# Side-chain replacements in a minibinder against GCN5

The target was histone acetyltransferase GCN5 from Eurotiomycetidae.

Target sequence: MDELARAPRHGPHFNELRRFLNQIQNHKQAWTFLSPVNKDEVPDYYNVITSPMDLSAMEQRLGQDSYTAPKDLVANLTLIFSNCRPYNDATTVYAKCANKLEKYMWSLIKEIPEWFDLLEE

Starting minibinder: SISEALREFLEAQMAFLSSDDDEDANMDDVADSVAEEYSDETLRFLADEFKEYEDELTYEERSLANFLIKTIEKALQ

This is the structural model for those sequences.
């Protein structure tokens, strides 16, 4: 009996969320969010930002089945974008990337009928 | 210290990735652009420079390098 055929390795949303996260990670505006901010180079960042998030942390959480529903993954993306604004001037590369990547995220969600509840706020 | 070639590459790619042109471009589109502009030999050199001088990069440059190493790998295949 093939053990790989007996049970899924991940939760019910994993493939859908993996595909969605891949689209976000591969967007050209995503590059600044791929890794955690370096404390040595931005020493007060973690004093200002109390709930840090980045795309590598989200990838780890997805692999650990920490996202039980699409809303939980989208909440972490929104956290990345909202963290960017208190620390960065609106004219910086980081603020511009966050705004464009957020626009892209909503454009993807608009094409997923099962996720339309997220569009209501 | 890192070479002038690596610095110029990073600056050019940061400007491109932050621009409004091709606003929904993805890693494959970036790889196509990189393959058009740089020879395979230059791309291999740049990938080696990223790995060798990782500690000398700022966090901004390392974030960019994580994305660009993947695009270089796609461009070289």
């Amino acid at each position: 009996m093939d053990e790989l055929a007996r049970a899924p390795r991940h939760g019910p949303h994993f493939n859908e969320l993996r595909r969605f996260l891949n689209q976000i990670q591969n967007h050209k505006q995503a590059w600044t969010f791929l890794s955690p901010v370096n404390k040595d180079e931005v020493p007060d960042y973690y004093n200002v930002i109390t709930s840090p998030m980045d795309l590598s942390a989200m990838e780890q959480r997805l692999g650990q089945d920490s996202y039980t529903a699409p809303k939980d993954l989208v909440a972490n993306l929104t956290l990345i974008f909202s963290n960017c604004r208190p620390y960065n001037d609106a004219t910086t590369v980081y603020a511009k990337c966050a705004n464009k990547l957020e626009k892209y995220m909503w454009s993807l969600i608009k094409e997923i009928p099962e996720w339309f509840d997220l569009l209501e706020e | 210290s890192i070479s002038e070639a690596l610095r110029e590459f990073l600056e050019a790619q940061m400007a491109f990735l932050s621009s409004d042109d091709d606003e929904d471009a993805n890693m494959d589109d970036v790889a196509d652009s990189v393959a058009e502009e740089y020879s395979d030999e230059t791309l291999r050199f740049l990938a080696d420079e990223f790995k060798e001088y990782e500690d000398e990069l700022t966090y901004e440059e390392r974030s960019l390098a994580n994305f660009l190493i993947k695009t270089i790998e796609k461009a070289l295949q």

All structures and outcomes described here were computed from models of the binding interface, not measured.

## Mutant 1: A12V, F16Y, Y59R

In the binder's first helix, Ala12 made no steady contact and Phe16 hydrogen-bonded through its backbone to target Lys28. Tyr59, in the fourth helix, lay against target Asn38 and Glu41. Grafting A12V, F16Y and Y59R onto the starting design greatly improved its predicted grip, and this became the parent sequence.

The pose shifted. Val12 stayed off the interface, Tyr16 added packing against target Lys28, and Arg59 lay along target Val42 and Tyr94, hydrogen-bonding to Asn88 and Tyr94. Arginine's long, polar-tipped chain plausibly suited that site, although no replacement was isolated.

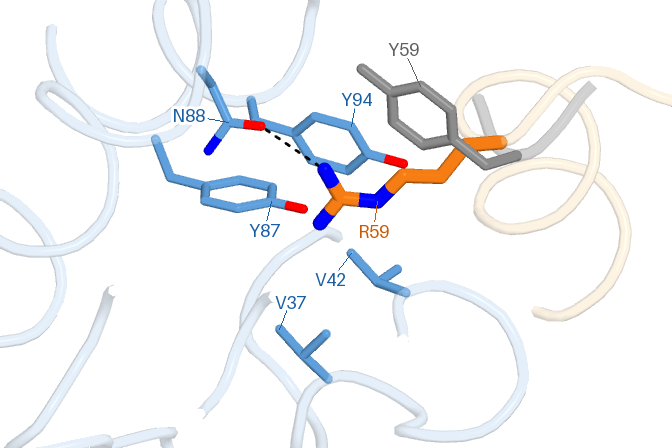
Y59R near target Val42, Asn88 and Tyr94, with the old binder laid onto the new pose (old side chain gray, new orange, target residues blue). These views use one predicted model apiece and draw its polar contacts as dashes; the text counts only contacts that most of the models share.

## Mutant 2: N66T

Asn66, in the binder's fourth helix, only grazed target Glu41. For the N66T mutant, the computed strength of binding shrank, and the parent was kept.

Thr66 packed against target Leu34, but binder Met14, Asp20 and Met27 lost packing elsewhere. A small repositioning may have cost more than the new contact supplied.

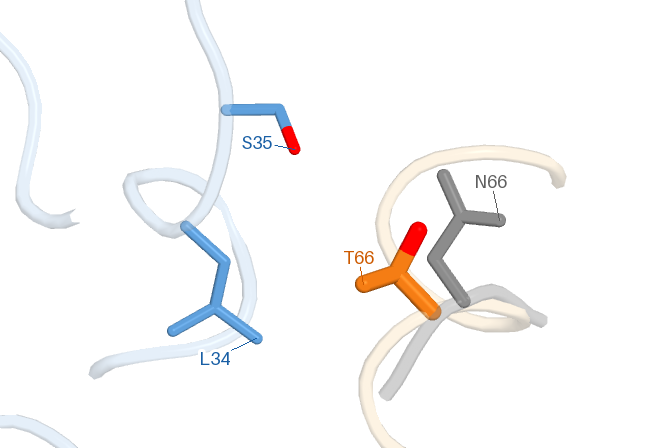
N66T near target Leu34 and Ser35, with the old binder laid onto the new pose.

## Mutant 3: S18W, S63I

Binder Ser18, in the first helix, brushed target Val93 and its surroundings, while Ser63, in the fourth, hydrogen-bonded to target Tyr94. Given S18W and S63I, the mutant was expected to fall short of the parent sequence, and it was dropped.

Trp18 reached target Val93 and Lys96, and Ile63 traded the Tyr94 bond for packing on target Trp31. Binder Met14, Ser19 and Asp20 lost contacts, so the added bulk may have displaced its neighbours.

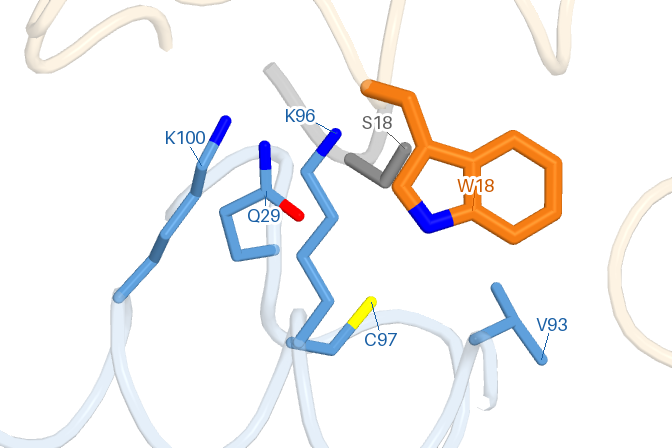
S18W beside target Val93, Lys96 and Lys100.

## Mutant 4: S19Y, R59Q

The backbone of Ser19, in the loop after the binder's first helix, bonded to target Lys28 and Gln29. Arg59 engaged target Val42, Asn88 and Tyr94. Adding S19Y and R59Q sharply loosened the modelled grip, so neither was kept.

Tyr19 found no steady partner, Gln59 moved to target Pro36, Val37 and Asn38, and binder Tyr16 let go of target Lys28. Disturbing both the loop and the Tyr94 contact probably outweighed the new interactions.

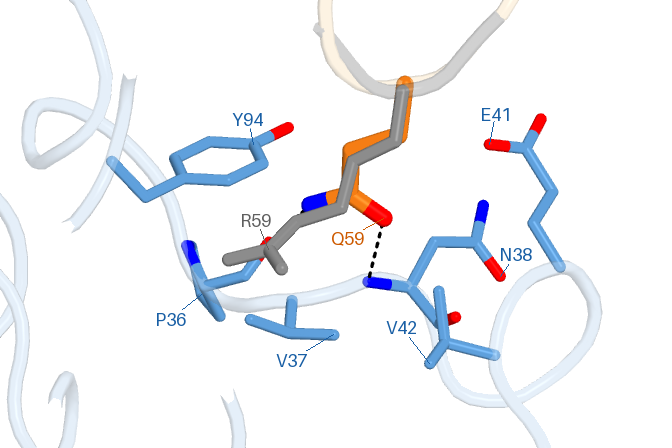
R59Q among target Pro36, Val37, Asn38 and Tyr94, with the old binder laid onto the new pose.

## Mutant 5: L64A

Leu64, in the binder's fourth helix, rested on target Trp31. With L64A, predicted binding grew stronger, and the mutant became the parent sequence.

Ala64 still touched target Trp31, now joined by binder Glu60. Despite some lost packing elsewhere, the binder's loop gained a salt bridge from Glu23 to target Lys103 and a hydrogen bond from Asp24 to target His27. The smaller side chain may have let the helix settle better around the indole ring.

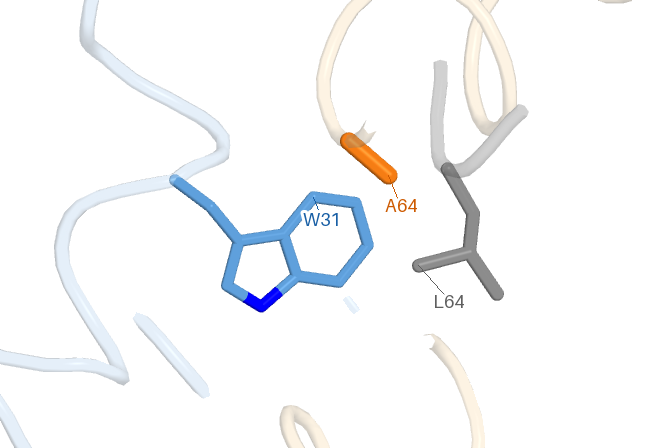
L64A against target Trp31.

## Mutant 6: D21E, S63A

Binder Asp21 offered a loop backbone hydrogen bond to target Lys28, and Ser63 now sat against target Trp31. Given D21E and S63A, the mutant was expected to roughly equal the parent sequence, which stayed in place.

Both contacts survived, while binder Glu60 moved from target Trp31 to Tyr94. A backbone bond need not depend on side-chain length, and alanine is close to serine in size.

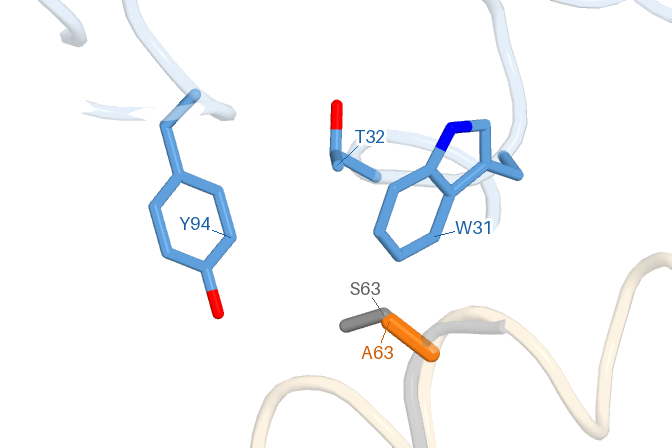
S63A near target Trp31, Thr32 and Tyr94.

## Mutant 7: M14G, Y16L, R59N

Binder Met14 lightly touched target Trp31, Tyr16 held target Lys28, and Arg59 lay on target Val42 and Tyr94. Grafting M14G, Y16L and R59N onto the parent sequence severely weakened its predicted hold, and the set was discarded.

The binder could not be placed reliably. Glycine may have destabilized the first helix while the shorter leucine and asparagine gave up packing, but these effects could not be separated.

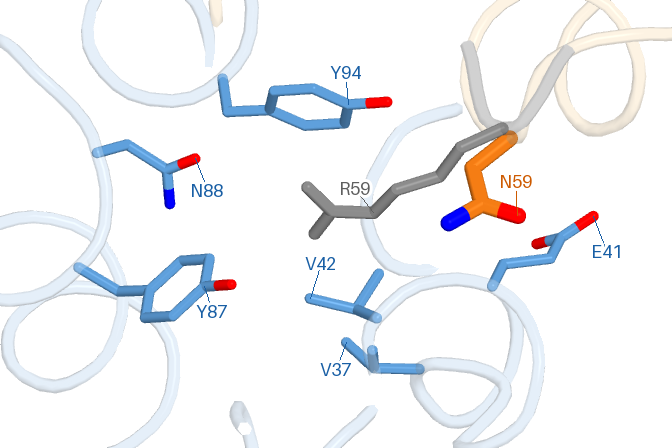
R59N near target Val42, Asn88 and Tyr94, with the mutant laid onto the earlier design's pose.

## Mutant 8: S18G, R62G

Binder Ser18 skimmed target Gln29, Trp31 and Val93, and Arg62, in the fourth helix, formed a salt bridge with target Glu41. For the S18G, R62G mutant, computed binding weakened, and the parent remained.

Gly18 stayed marginal and Gly62 had no steady contact. The missing charge pair was a likely cause, though glycines could also have loosened both helices.

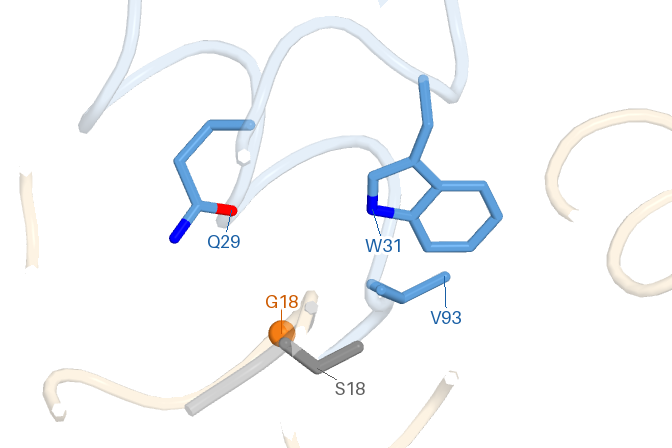
S18G near target Gln29, Trp31 and Val93.

## Mutant 9: D20A, D22G, F67N

In the binder's loop, Asp20 paired with target Lys100 and Asp22 grazed target Lys28. Phe67, in the fourth helix, nestled among target His27, Lys28, Trp31 and Leu34. Given D20A, D22G and F67N, the mutant was expected to fall far short of the parent sequence and was rejected.

No trustworthy pose emerged. Removing a salt bridge together with a broad aromatic contact could explain this, without showing which mattered more.

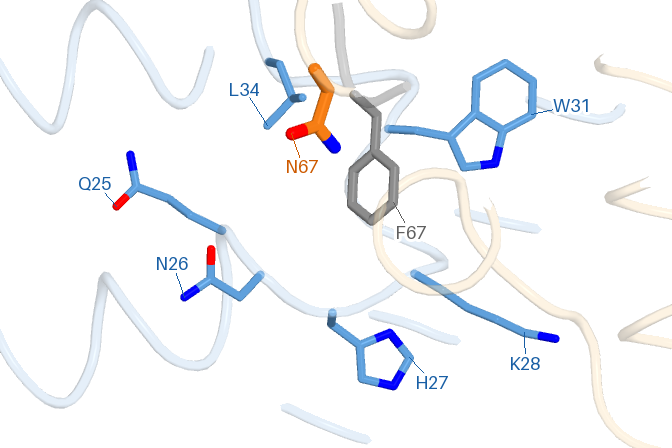
F67N among target His27, Lys28, Trp31 and Leu34, with the mutant laid onto the earlier design's pose.

## Mutant 10: S63A

Binder Ser63 lay against target Trp31. Introducing S63A alone left the predicted grip essentially unchanged, and the parent was retained.

Ala63 packed on the same ring, with minor exchanges among nearby contacts. The serine hydroxyl appeared dispensable in this parent.

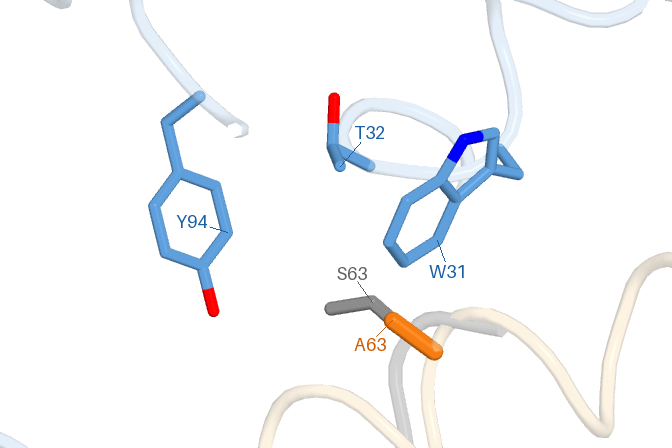
S63A beside target Trp31, Thr32 and Tyr94.

## Mutant 11: D24Y

Asp24, in the binder's loop, hydrogen-bonded to target His27 and packed on target Tyr104. For the D24Y mutant, the modelled strength of binding fell steeply, so Asp24 stayed.

The complex no longer had a dependable pose. This single replacement suggested that a compact, acidic hydrogen-bonding group suited the site, near target Lys103, far better than a bulky ring. Aspartate may also have helped shape the loop.

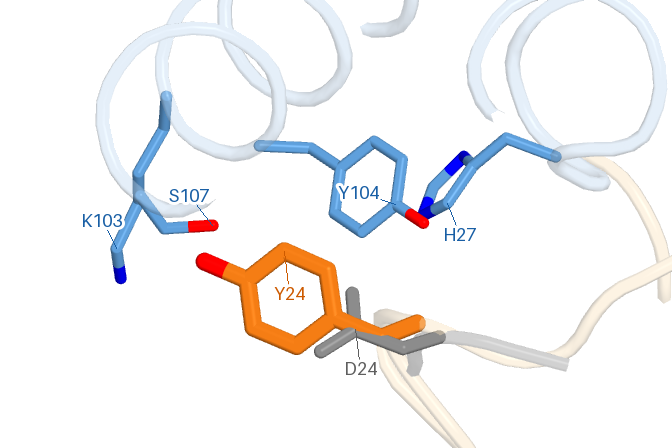
D24Y near target His27, Lys103 and Tyr104.

## Mutant 12: E60I

Glu60, in the binder's fourth helix, leaned on target Trp31. Given E60I, the mutant was expected to bind about as well as the parent sequence, and it was not adopted.

Ile60 spread across target Trp31, Val93 and Tyr94, while binder Asn66 lost its packing on target Leu34. The wider hydrophobic contact apparently brought no net benefit.

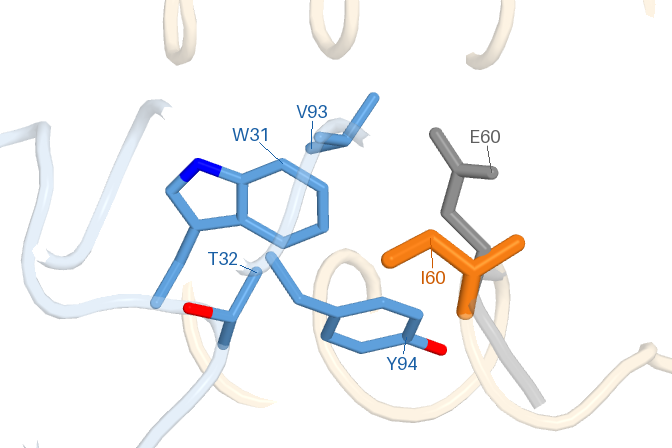
E60I against target Trp31, Val93 and Tyr94.

## Mutant 13: S18T, A64Q

Binder Ser18 sat at the edge of the interface near target Val93, and Ala64 touched target Trp31. Grafting S18T and A64Q onto the parent sequence markedly loosened its predicted grip, and both were dropped.

Thr18 gained contact with target Val93 and Lys100, and Gln64 still met Trp31, but binder Asn66 lost target Leu34 and Ser35. Crowding at position 64 would fit the earlier preference for alanine over leucine, though Thr18 may have contributed.

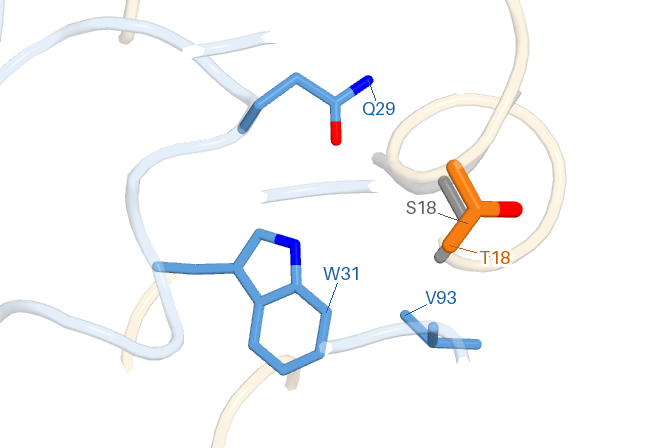
S18T near target Gln29, Trp31 and Val93.

## Mutant 14: M27V, S63A, N66T

Met27, in the binder's second helix, packed on target Asn26 and shared a backbone-to-backbone hydrogen bond with it. Ser63 touched target Trp31, and Asn66 contacted target Leu34 and Ser35. With M27V, S63A and N66T, computed binding strengthened, giving a new parent sequence.

Val27 and Ala63 preserved the old contacts, Thr66 kept only target Leu34, and binder Lys70 gained a hydrogen bond to target Asn26. S63A alone had been neutral and N66T unfavorable in an earlier parent, so the gain may have come from Val27 or from the combination.

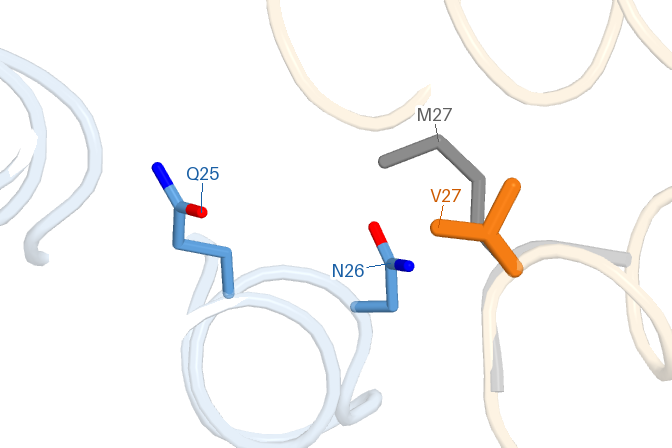
M27V beside target Gln25 and Asn26.

## Mutant 15: E11A, M14H

In the binder's first helix, Glu11 had no steady partner and Met14 packed on target Trp31. Given E11A and M14H, the mutant was expected to surpass the parent sequence, and it took over that role.

Ala11 stayed clear of the target, while His14 lay against target Trp31. Binder Glu60 returned to that ring, and Lys70 added a bond to the backbone of target Gln25. Ring-to-ring packing or alanine's helix preference may have helped.

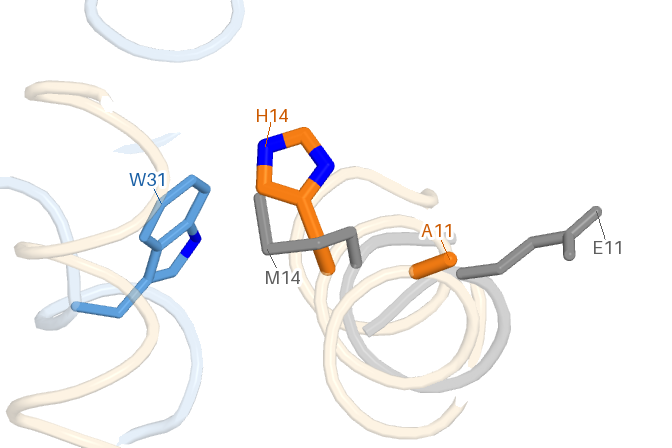
M14H and E11A, shown with target Trp31.

## Mutant 16: A35S, E60I, K70M

Ala35, in the binder's second helix, lay away from the interface, and Glu60 touched target Trp31. Lys70, in the fourth helix, hydrogen-bonded to target Gln25 and Asn26. Adding A35S, E60I and K70M greatly loosened the modelled grip, and the parent stood.

Ser35 made no steady contact, Ile60 packed on target Trp31 and Tyr94, and Met70 merely brushed the target. Since E60I had been neutral earlier, losing the lysine's amino group was the likeliest cause, though Ser35 could have weakened its helix.

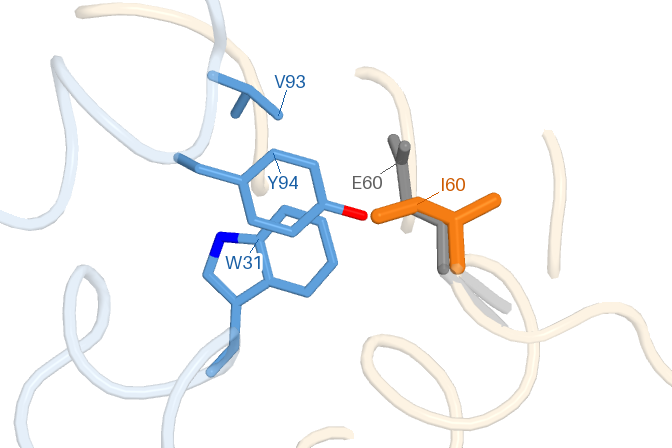
E60I near target Trp31, Val93 and Tyr94.

## Mutant 17: K70R

Binder Lys70 bonded to the backbone of target Gln25 and to Asn26. For the K70R mutant, the predicted strength of binding declined, and lysine was kept.

Arg70 only skirted target Gln25, Asn26 and Leu34. Positive charge alone seemed insufficient, perhaps because the broad guanidinium group could not sit where lysine's compact tip had.

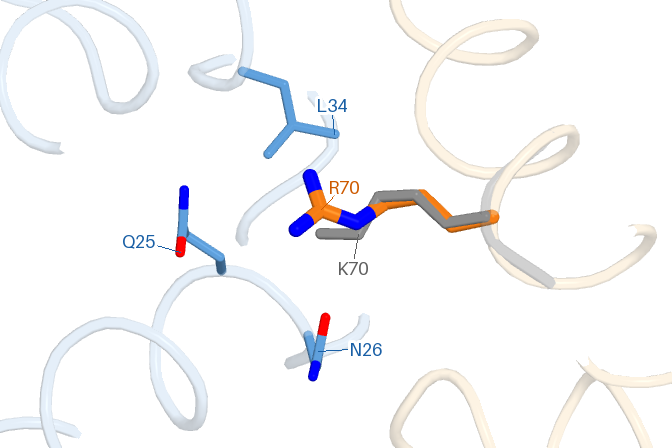
K70R near target Gln25, Asn26 and Leu34.

## What the target wants from a binder

The best design was mutant 15, with a confidently modelled interface and far stronger predicted binding than the start. It carried E11A, A12V, M14H, F16Y, M27V, Y59R, S63A, L64A and N66T.

Final sequence: SISEALREFLAVQHAYLSSDDDEDANVDDVADSVAEEYSDETLRFLADEFKEYEDELTREERAAATFLIKTIEKALQ

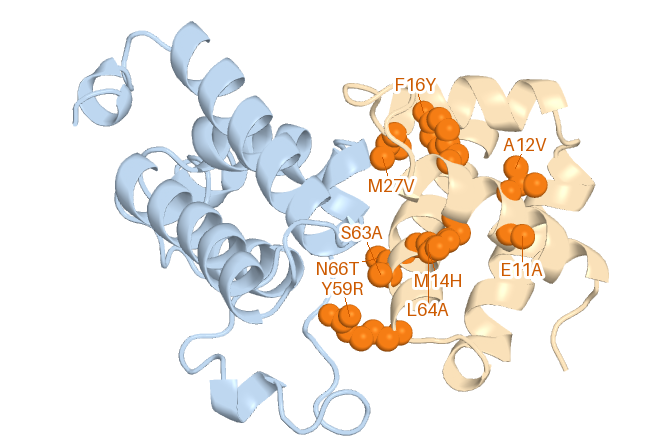
The whole final complex, with the target pale blue, the binder pale orange and side chains that differ from the start as orange spheres.

The predictions favored close packing around target Trp31, with binder His14, Leu17 and Phe67 providing larger surfaces and small residues at 63 and 64. Target Lys28 was held by packing from binder Tyr16, Leu17, Ala25 and Phe67 and by hydrogen bonds from the loop backbone.

Around this core, the models favored aspartate at binder position 24, Asp20 opposite target Lys100, Arg59 along target Tyr94, Arg62 opposite target Glu41, and lysine specifically at 70 for target Gln25 and Asn26. Binder position 60 accepted glutamate or isoleucine.

The predictions argued against tyrosine at binder position 24, leucine at 64 and arginine at 70. On the weaker evidence of combined replacements, they also discouraged introducing helical glycines, replacing Ser18 or Ser19, shortening Arg59, and giving up Phe67 or the salt bridges.